Side-chain swaps in a nanobody against ribosomal protein bS16

Target, small ribosomal subunit protein bS16 from Acidobacterium capsulatum: MVMIRLARMGARKQPYYRIVVIEKRSARNGRSLEVVGTYNPRTNPASVELKRDRIDYWTGKGAQMSDRVAKLVQQNPAPAAA

Starting binder, a nanobody (VHH): QWQLVESGGGLVQAGGSLRLSCTASGFTDPIYGMGWYRQTAGNEREWVAFILRSGTIDYADSVKGRFTISRDNAKNTVYLQMNSLKPEDTAVYYCATMTISDGKMRRYWGQGTPVTVSS

Predicted starting complex, target first:
Amino acid sequence: MVMIRLARMGARKQPYYRIVVIEKRSARNGRSLEVVGTYNPRTNPASVELKRDRIDYWTGKGAQMSDRVAKLVQQNPAPAAA
Amino acid sequence: QWQLVESGGGLVQAGGSLRLSCTASGFTDPIYGMGWYRQTAGNEREWVAFILRSGTIDYADSVKGRFTISRDNAKNTVYLQMNSLKPEDTAVYYCATMTISDGKMRRYWGQGTPVTVSS
Repeated sequence: MVMIRLARMGARKQPYYRIVVIEKRSARNGRSLEVVGTYNPRTNPASVELKRDRIDYWTGKGAQMSDRVAKLVQQNPAPAAA
Repeated sequence: QWQLVESGGGLVQAGGSLRLSCTASGFTDPIYGMGWYRQTAGNEREWVAFILRSGTIDYADSVKGRFTISRDNAKNTVYLQMNSLKPEDTAVYYCATMTISDGKMRRYWGQGTPVTVSS
């Protein structure tokens, strides 16, 4: 099963996240297939980088977003056609 | 009370064309994207094409150049134009819709429309 989820990278009490595509079949947790963004909640406003073409690719093919990733995508929509 | 209504399937000779359509109705949440999957007997559902709200479109390698996905936003309808059909394209074709609402992604499926491509 392919998922898109947050991976914590930052120091204790200093959270920083990669947004990663992962396949659940590794003995050590799922294997990271691709990094598709970053999320830094410590900035003001919070910094969100979405590689939208990569997220769209995996999502369209059936990857499931975790609730946290879905919230970030919802709050940071792609610009409307213009 | 959501519905996904597929149509346009049928029997066609190899080299022929079909146009599938899928109309979404009754969704209260914003639609993030729509797409097509297909399934042959004894196999898992295979992704074919998608079109997202952003306008992003992609296709499985096996159908690139032959299939075209498009959408009519006024009718909440997505189309799959299938040209140069091959016997390998024989499958039940499913429309799928994705919503993102309240921080959750949900995926919904139509009932499927059979396509048979004869040699």

The target site comprises a helix bearing Asp56 to Lys61, a loop from Gly62 to Met65, and a second helix bearing Asp67, Ala70 and Gln74. The binder's CDR1, CDR2 and framework meet the first helix, while CDR3 reaches across the loop to the second. Numbering is sequential along each chain, not by an antibody scheme. All structures and binding effects here are computed rather than measured.

Each design modifies the incumbent, the best design so far, and every swap is in the binder.

1. From what the model says, swapping arginine 107 to asparagine likely diminishes binding. In CDR3, Arg107 hydrogen-bonds to the backbone of target Thr59 and Ala63 and rests against Gly62. Asparagine is probably too short to bridge these groups, though the variant has no reliable pose to confirm this. Arginine stays.

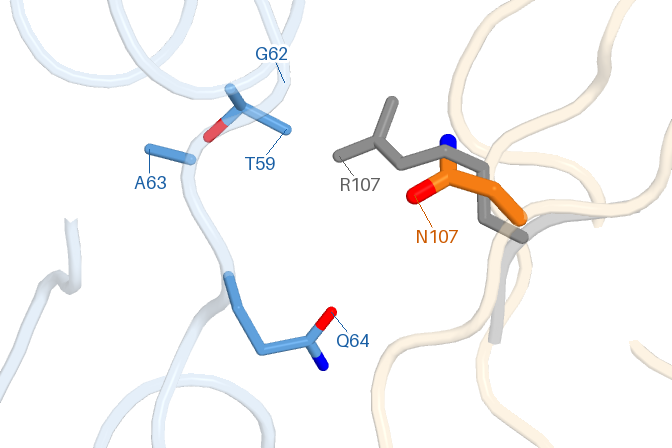
Arginine 107 (gray) to asparagine (orange), overlaid on the earlier pose, with target Thr59, Gly62, Ala63 and Gln64 in blue. Only one of the repeated predictions is pictured each time, with dashes for its possible hydrogen bonds; the text counts only contacts that most of the models share.

2. Applied to the incumbent, lysine 104 to isoleucine is predicted to disfavor binding. Lys104 in CDR3 forms a salt bridge with target Asp67. The variant's placement is uncertain, but isoleucine cannot supply the charge, which plausibly explains the loss. Lysine is kept.

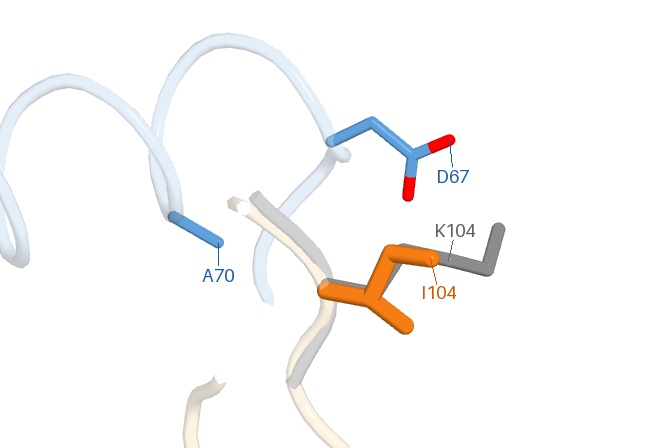
Lysine 104 to isoleucine, with target Asp67 and Ala70.

3. For the serine 54 to leucine variant, predicted affinity stays about level with the incumbent's. Ser54 in CDR2 hydrogen-bonds to target Asp56. Leucine's side chain cannot, so the bond may be dispensable, although the new contacts are unresolved. The swap is not adopted.

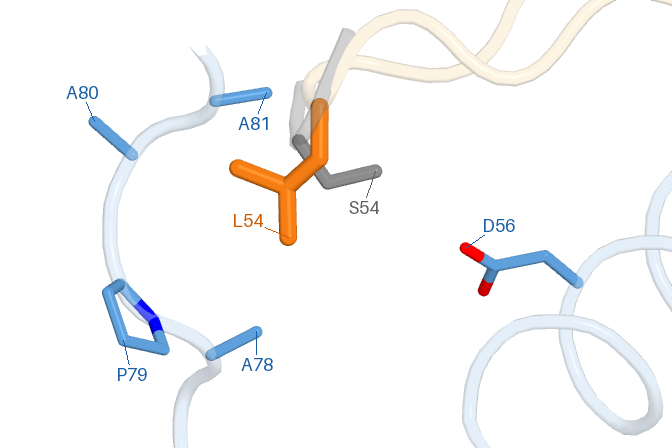
Serine 54 to leucine, with target Asp56 and Ala78 to Ala81.

4. With methionine 105 to phenylalanine included, the binder is expected to outbind the incumbent. Met105 in CDR3 touches target Gln64 and Met65, with a backbone hydrogen bond to Gln64; phenylalanine keeps only the Met65 contact. Binder Ile100 now reaches target Val73 and binder Arg107 bonds to the target's Gly62 backbone, while binder Met98 leaves target Thr59. The benefit may come from this resettling of CDR3. Phe105 carries forward.

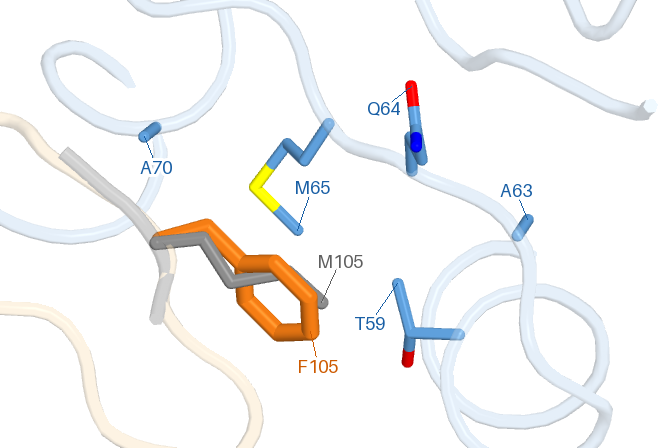
Methionine 105 to phenylalanine, with target Thr59, Gln64 and Met65.

5. According to the model, leucine 52 to arginine likely weakens binding. Leu52 in CDR2 lies against target Asp56; arginine keeps that contact and adds a salt bridge and a hydrogen bond to its backbone. Binder Met98 regains target Thr59, but binder Tyr37 loses its bond to the target's Gly62 backbone and binder Phe50 leaves target Tyr57. These framework losses may outweigh the new charge pair. Leucine stays.

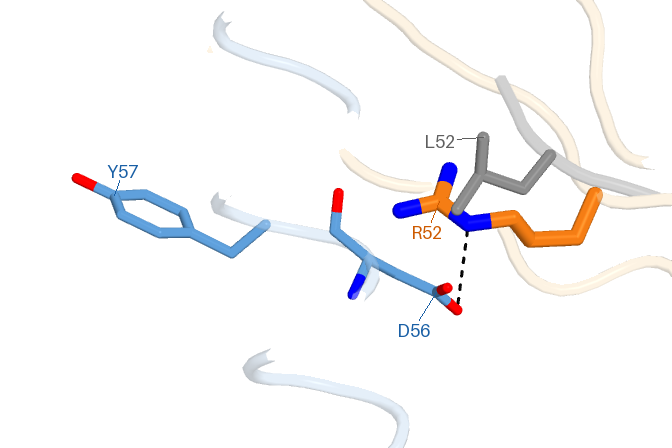
Leucine 52 to arginine, with target Asp56 and Tyr57.

6. Applied to the incumbent, glycine 103 to tyrosine favors predicted binding. This CDR3 position keeps its backbone hydrogen bond to target Gln74, and the new ring lies against target Lys71, Gln74 and Gln75. Covering helix surface that glycine leaves bare probably supplies the gain. Tyr103 joins the incumbent.

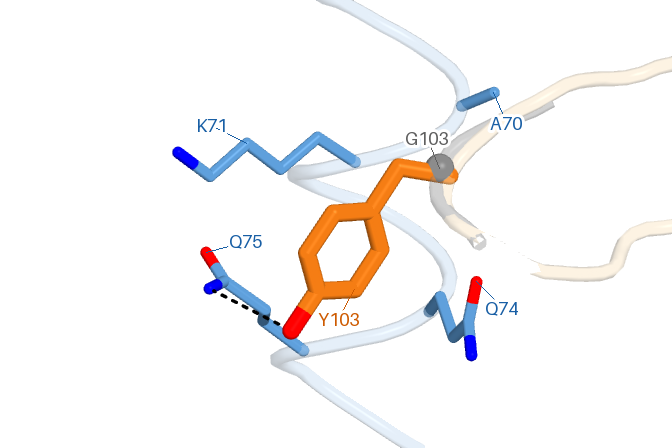
Glycine 103 to tyrosine, with target Lys71, Gln74 and Gln75.

7. For the arginine 107 to phenylalanine variant, computed affinity falls sharply. Arg107 now bonds to the backbone of target Thr59, Gly62 and Ala63. No dependable pose emerges, but a phenyl ring cannot donate those hydrogen bonds, suggesting that bulk alone is insufficient here. Arginine remains.

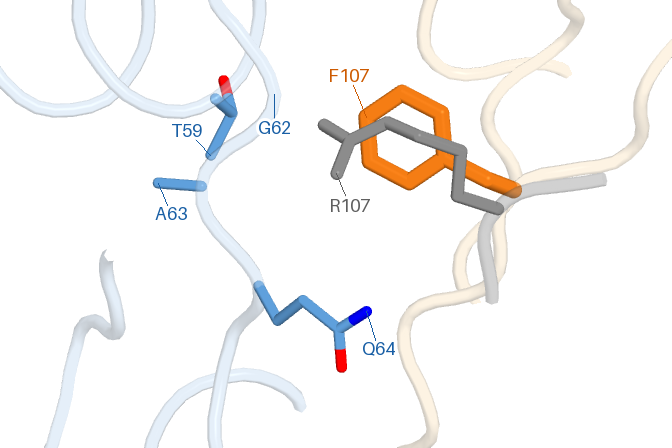
Arginine 107 to phenylalanine, with target Thr59, Gly62 and Ala63.

8. As long as tyrosine 103 to aspartate is included, the binder is predicted to underperform the incumbent. Aspartate still touches target Lys71 but loses Gln75 and Gln74, backbone bond included. Binder Tyr32 gains packing against target Thr59, apparently too little to offset the reduced helix coverage. Tyr103 is retained.

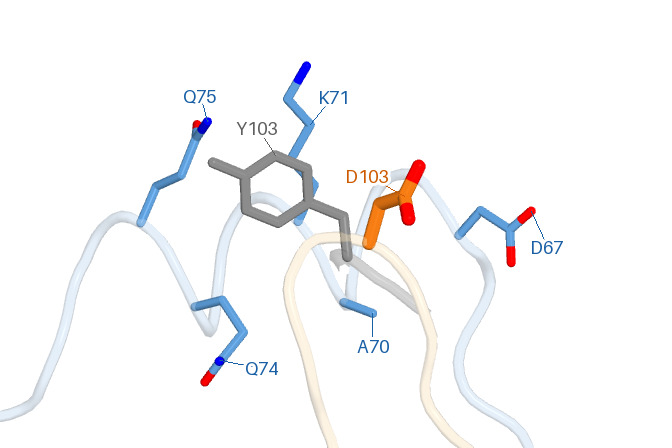
Tyrosine 103 to aspartate, with target Lys71, Gln74 and Gln75.

9. From what the model says, tyrosine 32 to alanine likely diminishes binding greatly. Tyr32 in CDR1 hydrogen-bonds to target Asp56 and Thr59. A methyl group presumably reaches neither, though the variant cannot be placed with confidence. The swap is dropped.

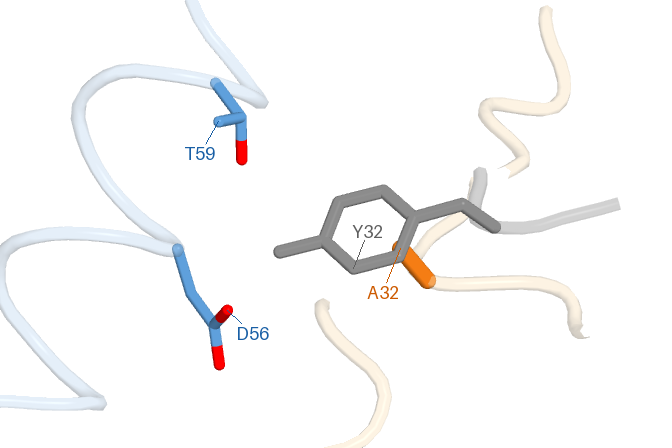
Tyrosine 32 to alanine, with target Asp56 and Thr59.

10. Made in the incumbent, phenylalanine 105 to glutamine strongly disfavors modelled binding. Glutamine keeps the contact with target Met65, adds Gln64, and hydrogen-bonds to the Ala63 and Met65 backbone, while binder Arg107 loses its bond to target Gly62. The new bonds may not repay the cost of stripping water from a polar amide. Phenylalanine stays.

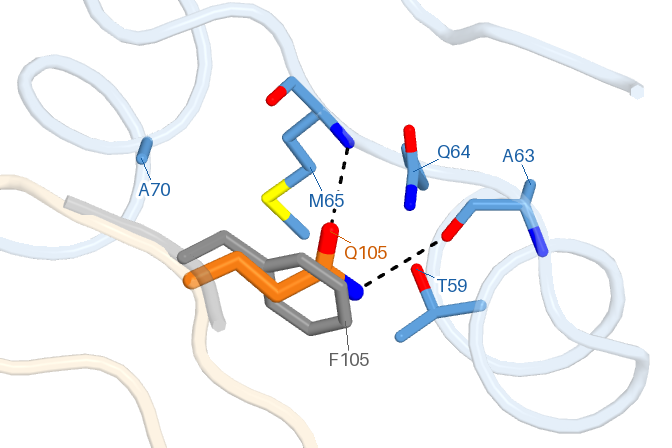
Phenylalanine 105 to glutamine, with target Ala63, Gln64 and Met65.

11. For the tyrosine 103 to phenylalanine variant, expected affinity stays roughly level. Both residues cover target Lys71, Gln74 and Gln75 and make the backbone bond to Gln74, so the ring seems to matter more than the hydroxyl. The incumbent keeps tyrosine.

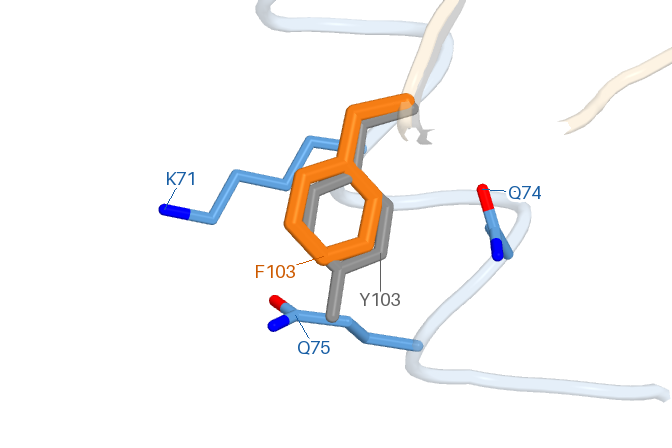
Tyrosine 103 to phenylalanine, with target Lys71, Gln74 and Gln75.

12. With tyrosine 32 to glycine included, the binder is predicted to fall far short of the incumbent. The side chain that bonds to target Asp56 and Thr59 is gone, and no trustworthy pose results. As with alanine, lack of reach is the likely problem. The incumbent stands.

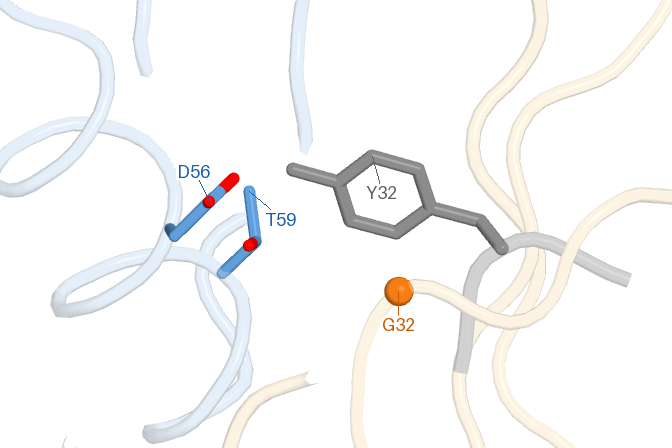
Tyrosine 32 to glycine, with target Asp56 and Thr59.

13. The model indicates that glycine 33 to tryptophan likely enhances binding. Gly33 in CDR1 has no consistent target contact, whereas tryptophan covers target Asp56, Thr59 and Gly60 and hydrogen-bonds to Thr59. Binder Tyr32 trades its bond to target Asp56 for packing against Asp56 and Val73, and binder Leu52 gains target Tyr57. Binder Trp47 and Arg107 lose bonds to the target backbone at Gly60 and Gly62, respectively. The added packing appears to outweigh these losses, and Trp33 carries forward.

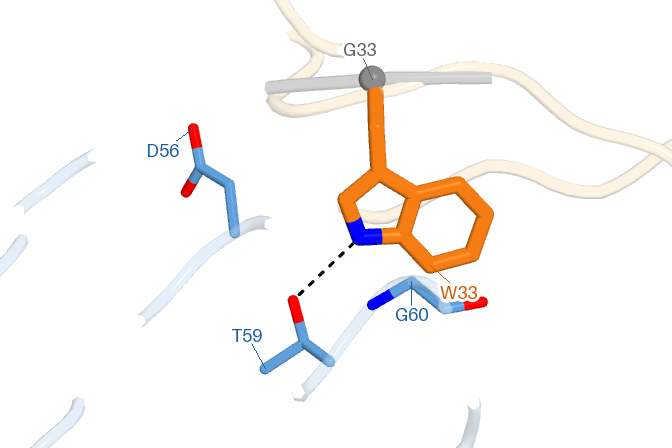
Glycine 33 to tryptophan, the old binder overlaid on the new pose, with target Asp56, Thr59 and Gly60.

14. Applied to the incumbent, aspartate 102 to glutamate is predicted to be about binding-neutral. Either CDR3 residue only grazes target Gln74, so extra length with the same charge probably changes little. Aspartate stays.

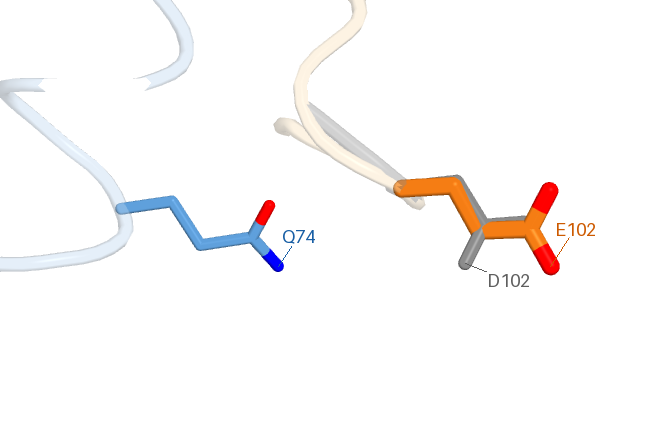
Aspartate 102 to glutamate, with target Gln74.

15. For the methionine 98 to leucine variant, predicted affinity drops steeply. Met98 in CDR3 rests against target Thr59, and the variant's pose is uncertain. Branched leucine may fit less well than flexible methionine, but the contacts do not explain so large a loss. Methionine is kept.

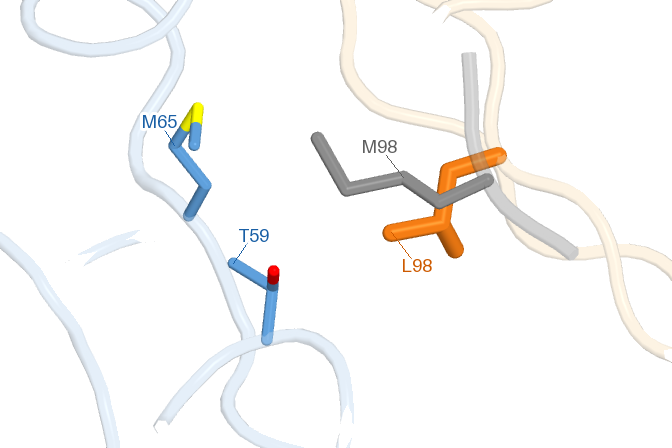
Methionine 98 to leucine, with target Thr59 and Met65.

16. As long as lysine 104 to valine is included, the binder is expected to underperform the incumbent by a wide margin. Like isoleucine, valine yields no reliable pose and cannot form the salt bridge to target Asp67. Lost charge is the simplest reading, though both replacements are also beta-branched and could strain the loop. Lysine remains.

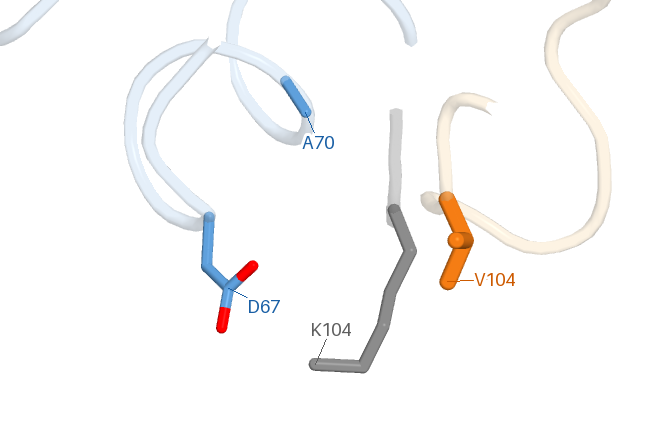
Lysine 104 to valine, with target Asp67 and Ala70.

17. From what the model says, tyrosine 32 to arginine together with phenylalanine 105 to methionine likely enhances binding. Arg32 gives up target Val73 but stays against Asp56 and adds a salt bridge to it, while binder Arg53 loses its own bridge there. Met105 touches target Thr59, Gln64 and Met65, as Phe105 does in the incumbent. Binder Asp58 gains packing and a hydrogen bond with target Tyr57, and binder Arg107 recovers its bond to target Gly62. Neither swap is tested alone in this background, so neither takes the credit. Both are kept.

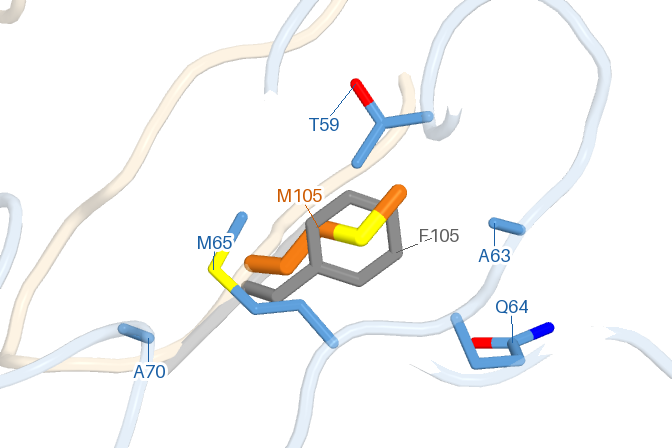
Phenylalanine 105 to methionine, with target Thr59, Gln64 and Met65.

Design 17 is the best overall, with a confidently modelled interface and far better predicted binding than the start. Its net changes are Arg32, Trp33 and Tyr103.

Final sequence: QWQLVESGGGLVQAGGSLRLSCTASGFTDPIRWMGWYRQTAGNEREWVAFILRSGTIDYADSVKGRFTISRDNAKNTVYLQMNSLKPEDTAVYYCATMTISDYKMRRYWGQGTPVTVSS

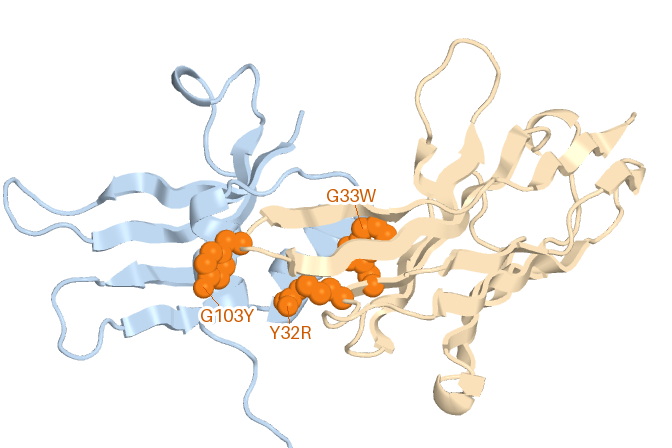
The final complex, with the target pale blue, the binder pale orange and side chains that differ from the start as orange spheres.

At the target's first helix, the predictions favor tryptophan at binder position 33 and a long side chain at 32 that reaches target Asp56, with arginine in the best combination. They also favor keeping binder Leu52 and Met98. Along the target loop, they favor binder Arg107 as a hydrogen-bond donor to the backbone and a nonpolar residue at 105, where the choice between methionine and phenylalanine may depend on the other swaps.

At the second helix, they favor an aromatic ring at binder position 103 and lysine at 104 opposite target Asp67. Binder Ile100 and framework Trp47 and Phe50 supply further packing, though no swap tests them. Binder positions 54 and 102 tolerate the swaps tried.

The predictions argue against tiny residues at binder position 32, arginine at 52, leucine at 98, aspartate at 103, branched nonpolar residues at 104, glutamine at 105, and asparagine or phenylalanine at 107. Extra polar contacts alone do not ensure better predicted binding; the most readily explained gains come from replacing interface glycines with rings that cover the target's helices.